Researcher: This site mixes greasy side chains, several of them methionines, with polar strands and loops, so a binder must cover hydrophobic surface without stranding hydrogen-bonding groups. The target is a META domain-containing protein from Hydrogenimonas, possibly one domain of it, and the binder is a nanobody.

Target: MLKMFLAGCVAILYFTGCAQQPKPVQHVVETVHIEGKRWQLMSFGNHAMVVPQNAWMLLHNERYEGFAGCNGLGGSYEKDGKTIHFAMDPHTMLACPDIKGENEFRKRLLEVDAYDFEDGMLVLKRNGEKSLLFMEFEK

Starting nanobody: QVQLVESGGGLVQAGGSLRLSCAASGSISSDALMGWYRQAPGKQRELVAAINYYGNANYADSVKGRFTLSRDNAKNTVYLQMNSLKPEDTAVYYCNVISDRTYWGQGTQVTVSS

Structure prediction before any mutation:
């Protein structure tokens, strides 16, 4: 018997074990695409720190690029459903008035593990908590 | 607690203008995001525009070039200047503030007649 044995991970008195169901097919309901759009950082969620004035990113082909305020932003990302992880390329760190906000943006970007769309905004989350809130914009 | 007081809605002919205001009372953090959403009958509430503390504003595609959002940080007030109004702009307009949590105004009706 070659059926999946972990469906629902329910240990019932039935000794086939906890049958693991295949992950639900979720890609059919992905009607909003985060790639190919410019995302301006609007807020650090529930954190009492203002965002850098000129912070944004664009995601395309597992690469992202943008601006963290006064320094460039870029690297790679991996996305699987609503799970997302970012890695950052080496970059310059010019001194600028927004450097505290830039450092916070970079730190949070490397820590997020998921994204969602809430009230028309892209929300990057860490452990279920809002971390970075973006609104689409055109340059 | 934060309370939001919206004003400036009303009835206007297509092509006309309105200016919405939203004053936040109470204590809000300097990183608060302020914005406007709208909901037409039978539709989901949609984002119209949002503005951060530094005055960086972004707009939904349907209103770009016609609407302008500005913010007075000293008064914790945002203003939505709506120009070249169309019948499809008819909706209840809600102010919001995103800070420690999301706060919503009660809404103000905008009706654009053809």
């Amino acid at each position: 018997m070659l059926k999946m044995f972990l469906a629902g991970c329910v240990a019932i008195l039935y000794f086939t074990g906890c049958a693991q169901q295949p992950k639900p097919v979720q890609h059919v309901v992905e009607t909003v695409h985060i790639e190919g759009k410019r995302w301006q950082l609007m807020s650090f969620g529930n954190h009492a720190m203002v965002v850098p004035q000129n912070a944004w990113m664009l995601l395309h082909n597992e690469r992202y690029e943008g601006f963290a305020g006064c320094n460039g932003l870029g690297g790679s990302y991996e996305k699987d459903g609503k799970t997302i992880h970012f890695a950052m390329d080496p970059h310059t760190m010019l001194a600028c008035p927004d450097i505290k906000g830039e450092n916070e943006f970079r730190k949070r970007l490397l820590e997020v593990d998921a994204y969602d769309f809430e009230d028309g905004m892209l929300v990057l989350k860490r452990n279920g908590e809002k971390s970075l809130l973006f609104m689409e914009f055109e340059k | 607690q934060v309370q939001l007081v919206e004003s400036g809605g009303g009835l206007v002919q297509a092509g006309g203008s309105l200016r919405l205001s939203c004053a936040a009372s109470g204590s809000i953090s300097s990183d608060a995001l302020m914005g406007w959403y709208r909901q037409a009958p039978g539709k989901q509430r949609e984002l119209v525009a949002a503005i951060n503390y530094y005055g960086n504003a972004n707009y939904a595609d349907s209103v770009k070039g016609r609407f302008t959002l500005s913010r007075d940080n000293a008064k914790n007030t945002v203003y939505l200047q709506m120009n070249s109004l169309k019948p499809e702009d008819t909706a209840v307009y809600y102010c919001n503030v995103i800070s420690d949590r999301t706060y919503w105004g009660q809404g103000t009706q905008v009706t654009v007649s053809s």

Modeller: Every structure and outcome here reflects a computed view of the interface, with nothing measured in a lab. Numbering runs sequentially along each chain, not by an antibody scheme.

Researcher: Ile51, in the binder's CDR2, grazes target Met42. Determine whether binding rises after I51Q.

Modeller: No, predicted binding falls. Gln51 grazes the same methionine, so the contacts don't explain the loss.

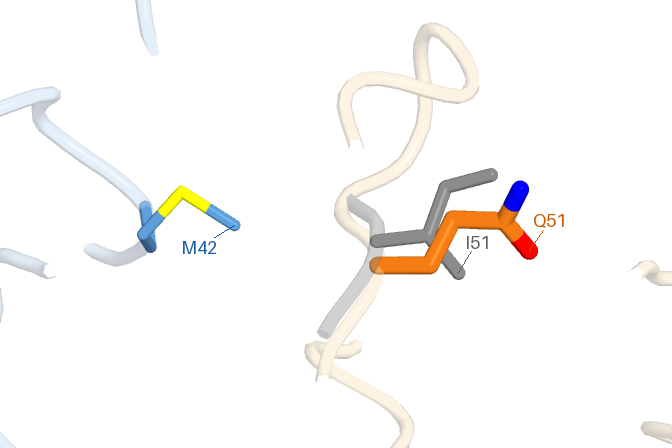
I51Q beside Met42, with old side chains gray, new ones orange and target residues blue. The close-ups each come from a single predicted structure, whose polar contacts are dashed; the text goes by what most predictions agree on, which may be fewer bonds.

Researcher: Binder Ile51 and Asn52 skim target Met42, Asn52 also brushes Leu41 and Val51, and CDR3's Ser99 brushes Gly45 and Asn46. Does the I51W, N52Y, S99Y mutant lose affinity?

Modeller: Yes, predicted affinity drops sharply, and no reliable pose emerges. The added aromatic bulk may not fit.

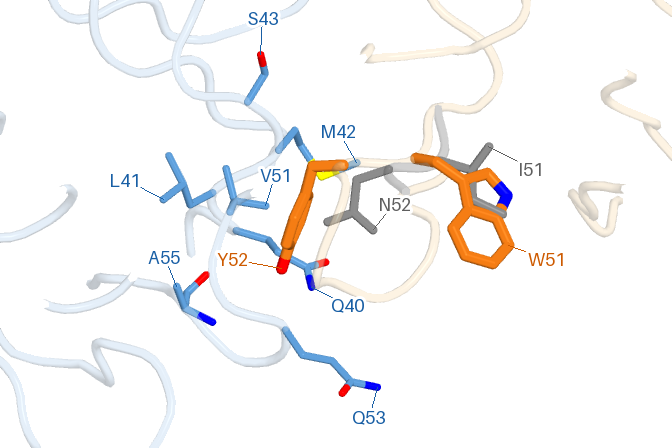
N52Y and I51W overlaid on the earlier pose, near target Leu41, Met42 and Val51.

Researcher: CDR1's Leu33 rests against target Met42, Ser43 and Met121. Before I order L33R, does it hurt binding?

Modeller: Yes, predicted binding suffers badly, with no dependable pose. A charge between methionines probably pays to shed water and finds no partner.

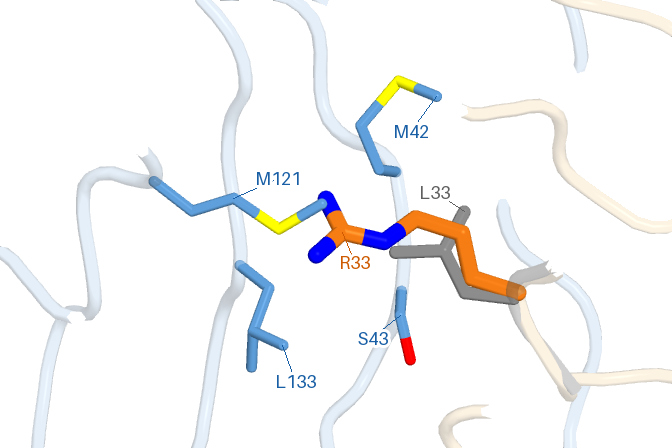
L33R overlaid on the earlier pose, near target Met42, Ser43, Met121 and Leu133.

Researcher: In CDR2, Asn52 skims target Leu41, Met42 and Val51, Tyr53 leans on Val50, and Asn56 grazes Gln40, Met42 and Gln53. Claim: N52Q, Y53F, N56L together make a better binder. Agree?

Modeller: Agree, it is predicted to bind better and becomes the working design. Gln52 hydrogen-bonds to the target's Leu41 backbone and presses against Met42 and Val51. Leu56 meets target Gln40, while Phe53 has no lasting contact. Closer packing may help, but no single swap can take the credit.

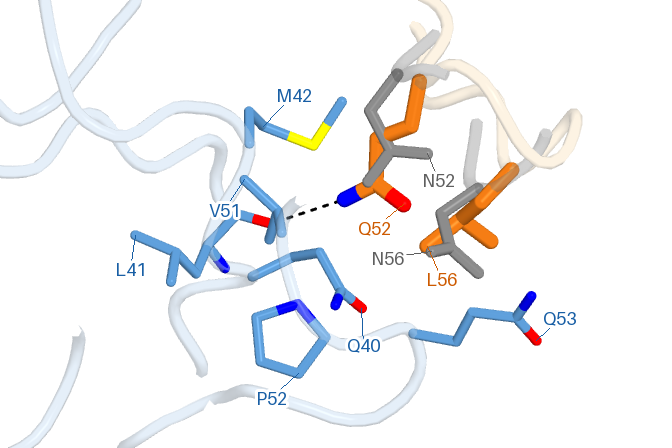
N52Q and N56L near target Gln40, Leu41, Met42 and Val51.

Researcher: CDR2's Tyr54 covers target Val50 and Gln53, and Leu56 meets Gln40. Determine whether binding rises after Y54N with L56K.

Modeller: No, predicted binding falls steeply and the pose becomes uncertain. Losing hydrophobic surface at either position could be responsible.

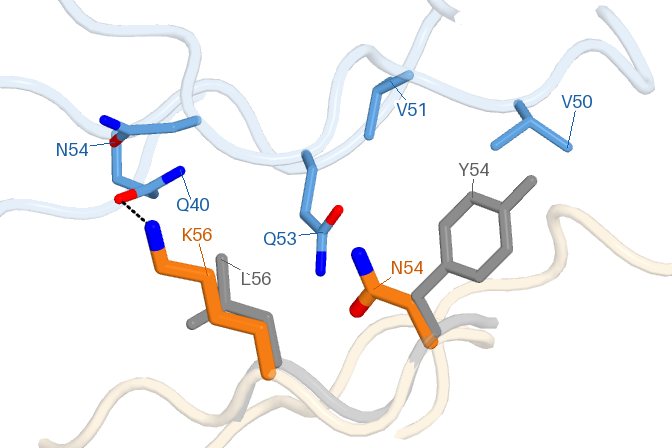
L56K and Y54N near target Gln40, Val50 and Gln53.

Researcher: CDR3's Ile98 lightly touches target Ser43, Gly45, Asn46 and Leu133. Does I98A lose affinity?

Modeller: Yes, affinity is lost in the prediction. Ala98 keeps no steady contact, though binder Asp31 gains target His47. Even light packing here seems useful.

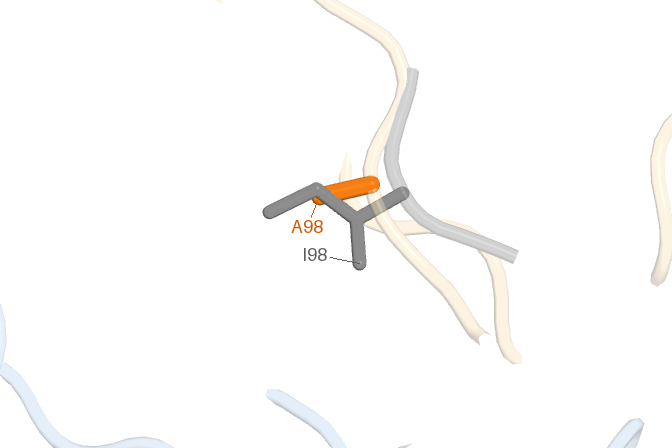
I98A with the old binder overlaid on the new pose, and no target residue close enough to draw.

Researcher: CDR1's Asp31 lies along target Ala48, Met49 and Val50, bonding to the Met49 backbone. Binder Tyr54 covers Val50 and Gln53, and Leu56 meets Gln40. Before I order D31S, Y54F, L56Q, does that combination hurt?

Modeller: Yes, modelled binding suffers. Ser31 bonds to the target's His47 backbone instead and leaves Val50, Phe54 keeps only Val50, and Gln56 bonds to target Asn54. The new hydrogen bonds may not repay the lost packing.

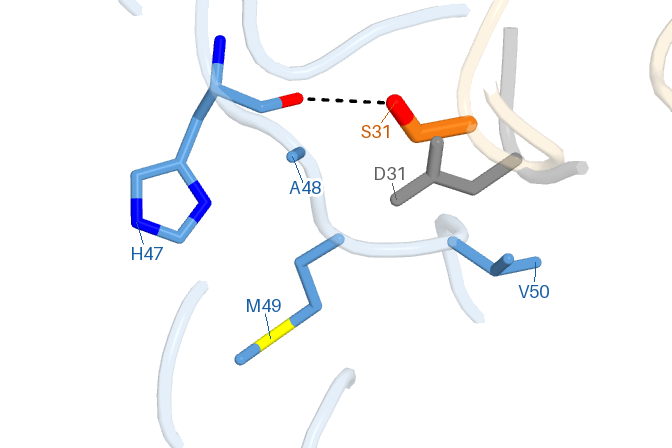
D31S beside target His47, Ala48, Met49 and Val50.

Researcher: Binder Ala50 skims target Met42, Met121 and Met135, Tyr54 covers Val50 and Gln53, and CDR3's Asp100 grazes Asn46. Claim: A50F, Y54D, D100I beats the working design. Agree?

Modeller: Disagree; it is predicted to bind far worse, without a trustworthy pose. Phe50 may crowd the methionines, or Asp54 may sit badly against target Val50.

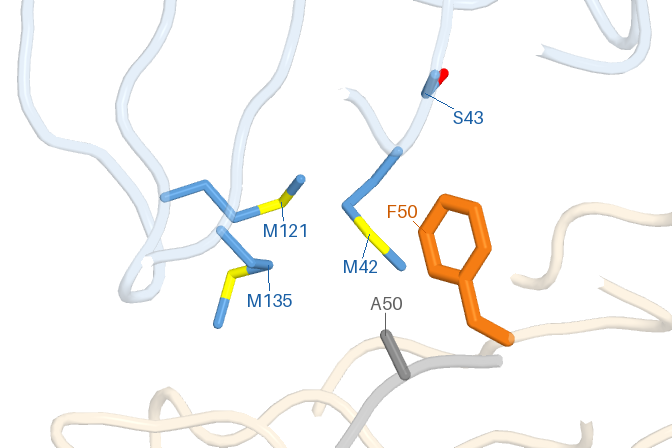
A50F near target Met42, Ser43, Met121 and Met135.

Researcher: Binder Tyr59 grazes target Met135, Ile98 skims Ser43, Gly45, Asn46 and Leu133, and Ser99 shares a backbone hydrogen bond with His47. Determine whether binding rises after Y59F, I98L, S99I.

Modeller: No, computed binding falls. Phe59 still grazes target Met135, Leu98 reaches only Leu133, and Ile99 loses the bond, merely brushing Gly45 and Asn46. CDR3 probably sits less snugly.

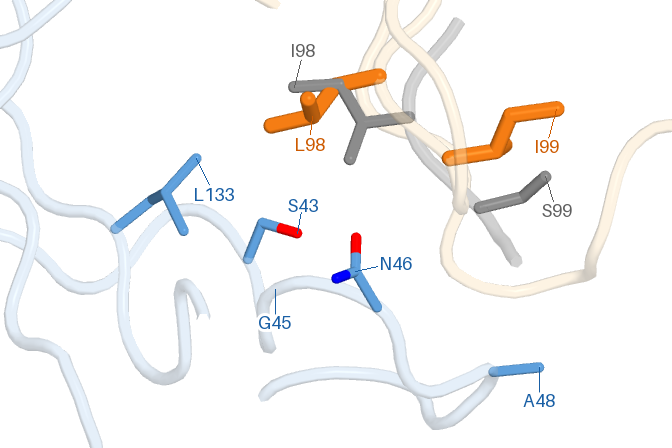
S99I and I98L near target Gly45, Asn46 and Leu133.

Researcher: Binder Leu33 rests against target Met42, Ser43 and Met121, and Leu56 against Gln40. Does L33F with L56A lose affinity?

Modeller: Yes, the predicted loss is large, and no convincing pose forms. The ring may fit poorly, or alanine may leave a gap.

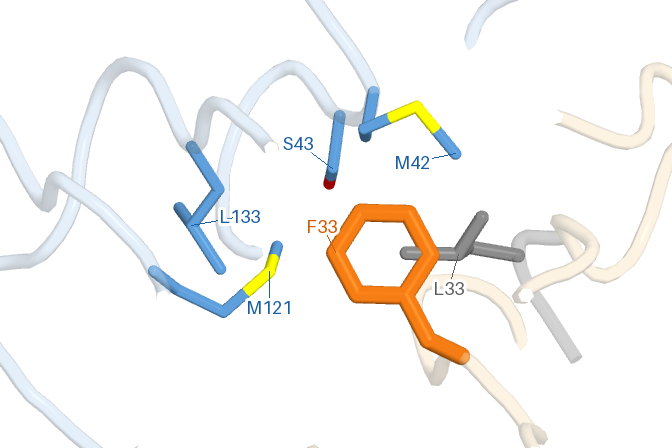
L33F near target Met42, Ser43, Met121 and Leu133.

Researcher: Binder Asp31 lies along target Ala48 to Val50 and bonds to the Met49 backbone. Binder Gln52 bonds to the Leu41 backbone and contacts Met42 and Val51. Before I order D31A with Q52N, does the pair hurt?

Modeller: Yes, predicted binding suffers heavily. Ala31 keeps its packing, but Asn52 only skims target Met42 and Val51. Both positions lose their hydrogen bonds, which may explain the drop.

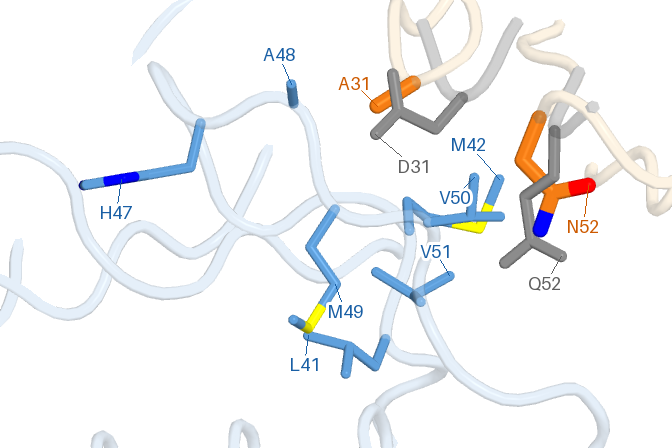
D31A and Q52N near target Leu41, Met42, Met49 and Val51.

Researcher: Binder Leu33 contacts target Met42, Ser43 and Met121, Ala50 skims Met42, Met121 and Met135, and CDR3's Arg101 brushes Asn46. Claim: L33I, A50G, R101I binds better. Agree?

Modeller: Disagree; the prediction is much worse. Ile33 adds target Leu133, but Gly50 loses Met121 and Ile101 has no stable contact. The pose shifts, and framework Leu47 leaves target Gly120 and Met121, perhaps loosening the hydrophobic center.

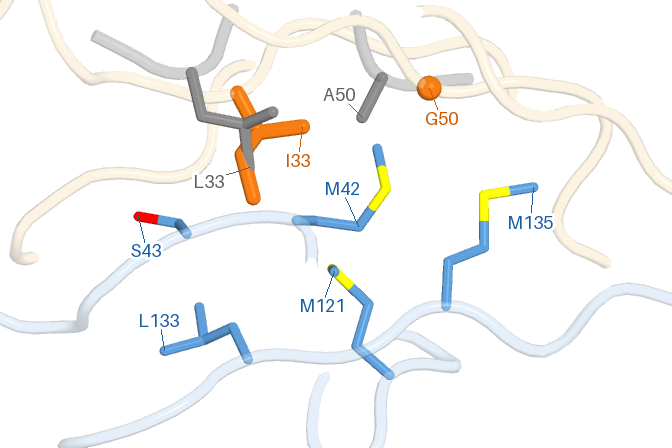
L33I and A50G near target Met42, Met121, Leu133 and Met135.

Researcher: Binder Gln52 bonds to the target's Leu41 backbone and presses against Met42 and Val51. Determine whether binding rises after Q52N alone.

Modeller: Yes, predicted binding rises, making this the working design. The pose shifts: Asn52 bonds to the target's Met42 backbone, and Asp31 trades Met49 for Gly45, Asn46 and a backbone bond with Ser43. The shorter amide seems to suit this arrangement, which it did not reach at the start or alongside Ala31. That also implicates D31A in the earlier pair's loss.

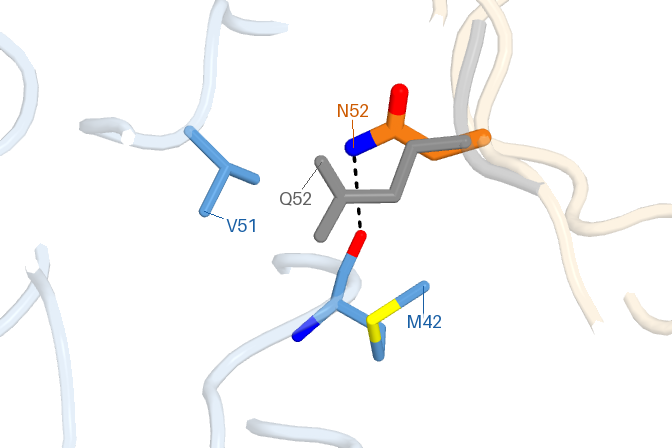
Q52N near target Met42 and Val51, with the old binder overlaid on the new pose.

Researcher: Binder Tyr54 now covers target Met49 and Val50 and bonds to the Met49 backbone. Does Y54F lose affinity?

Modeller: No, predicted affinity is preserved, and the working design keeps tyrosine. Phe54 loses the bond but covers target Ala48, Met49 and Val50, suggesting that the ring matters more than the hydroxyl.

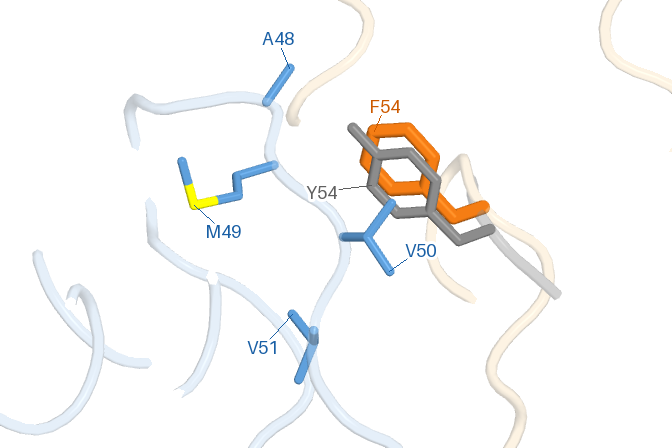
Y54F beside target Ala48, Met49 and Val50.

Researcher: Binder Asp31 follows target Gly45 to Ala48, with hydrogen bonds to Ser43 and His47. Binder Leu33 contacts Met42, Ser43, Met121 and Leu133. Before I order D31M with L33F, do they hurt?

Modeller: Yes, modelled binding suffers greatly. Met31 finds no steady partner, and Phe33 keeps only target Met42 and Met121. The pose shifts, and binder Asn52 and Tyr54 lose their hydrogen bonds. The larger side chains may unseat CDR1.

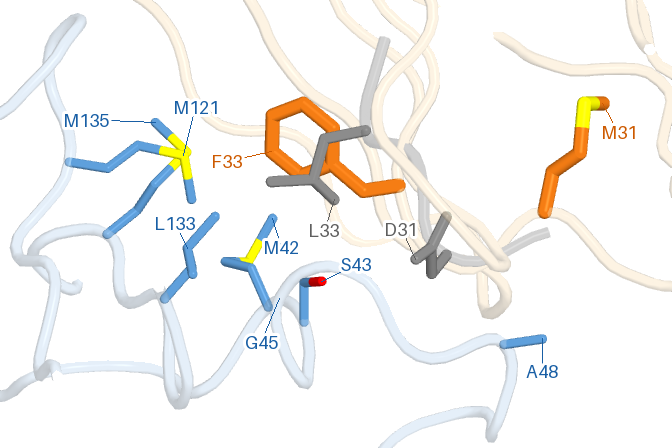
L33F and D31M near target Met42, Gly45, Ala48 and Met121.

Researcher: Binder Leu33 has those same contacts, and Ile98 skims target Met121, Lys130 and Leu133. Claim: L33I with I98W is better. Agree?

Modeller: Disagree; it is expected to bind worse. Trp98 spreads over target Glu118, Asp119, Met121, Val123, Lys130 and Leu133, while Ile33 loses Met121. Broader contact apparently need not mean a better fit, though either swap could be responsible.

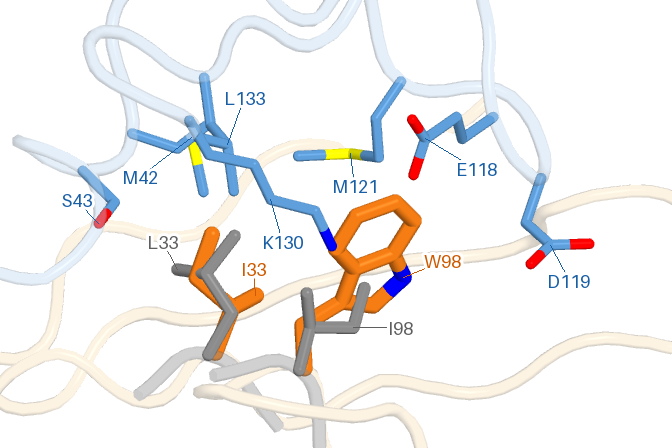
L33I and I98W near target Met42, Asp119, Met121, Lys130 and Leu133.

Researcher: CDR1's Ser30 grazes target Ala48, and Asp31 follows Gly45 to Ala48, bonding to Ser43 and His47. Determine whether binding rises after S30E with D31S.

Modeller: Yes, it rises in the prediction, and this becomes the working design. Glu30 still only grazes target Ala48, and Ser31 nestles against Asn46, His47 and Ala48 without those bonds. Farther off, binder Asn58 and Lys64 gain hydrogen bonds to the target's Met135 and Glu138 backbones. The binder may seat better overall, but the swaps' shares are unknown.

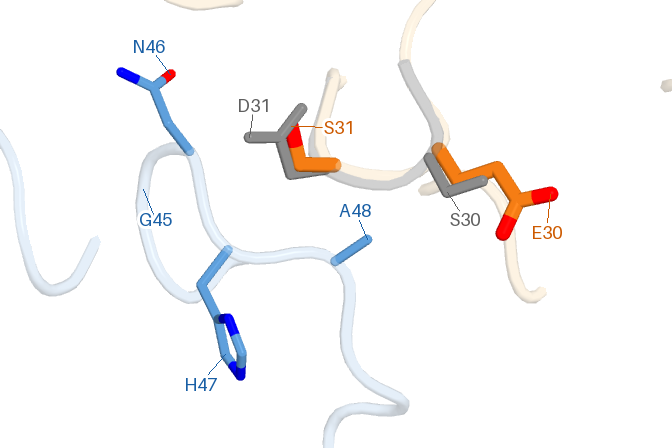
D31S and S30E near target Gly45, Asn46, His47 and Ala48.

Researcher: Binder Glu30 grazes target Ala48, Ser31 sits against Asn46 to Ala48, and Leu56 now covers Met42, Val51 and Gln53. Does E30S, S31T, L56N lose affinity?

Modeller: Yes, predicted affinity falls a long way. Ser30 and Thr31 keep the same contacts, while Asn56 only skims leucine's former partners. Lost hydrophobic cover there is a plausible cause, though not an isolated one.

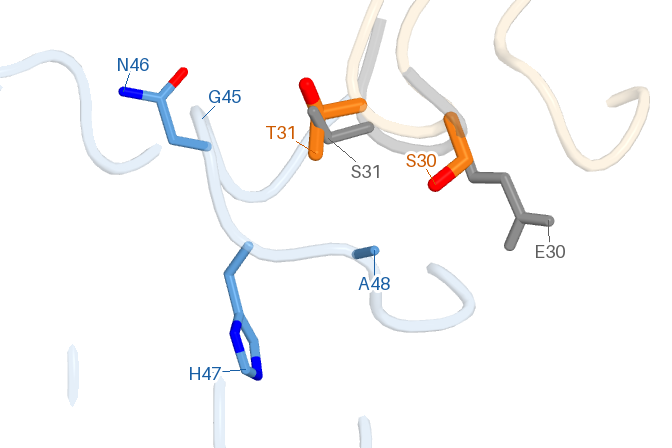
S31T and E30S near target Gly45, Asn46, His47 and Ala48.

Researcher: Which design is best overall?

Modeller: The one carrying S30E, D31S, Y53F and N56L, with position 52 back at asparagine. It is predicted to bind far better than the start, with a confidently modelled interface.

Final nanobody: QVQLVESGGGLVQAGGSLRLSCAASGSISESALMGWYRQAPGKQRELVAAINFYGLANYADSVKGRFTLSRDNAKNTVYLQMNSLKPEDTAVYYCNVISDRTYWGQGTQVTVSS

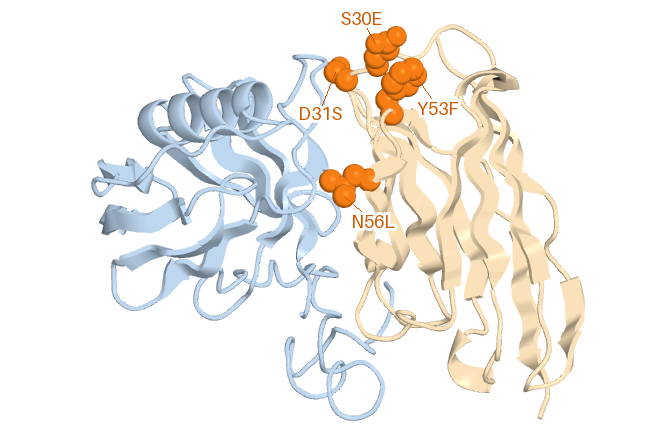
The whole final complex, target pale blue and binder pale orange, with side chains that differ from the start as orange spheres.

Researcher: What does this target want from a binder?

Modeller: The predictions favor moderately sized hydrophobic side chains over its methionines: Leu33 against target Met42, Met121 and Leu133, Leu56 against Met42 and Val51, and framework Leu47 against Met135. They favor an aromatic ring at binder position 54 over target Met49 and Val50, and isoleucine at 51 and 98.

Around that center, they favor a small polar residue at binder position 31 beside the target's Asn46 to Ala48 loop, and hydrogen bonds to the target backbone: Asn52 to Met42, Asn58 to Met135 and Glu136, Tyr37 to Asp119, and Lys64 to Glu138.

They argue against arginine at binder position 33, glutamine at 51 and alanine at 98. On weaker evidence, from combined swaps, they also disfavor other replacements for Leu33, polar or tiny residues at 56, losing the ring at 54, and added bulk at 50 to 52.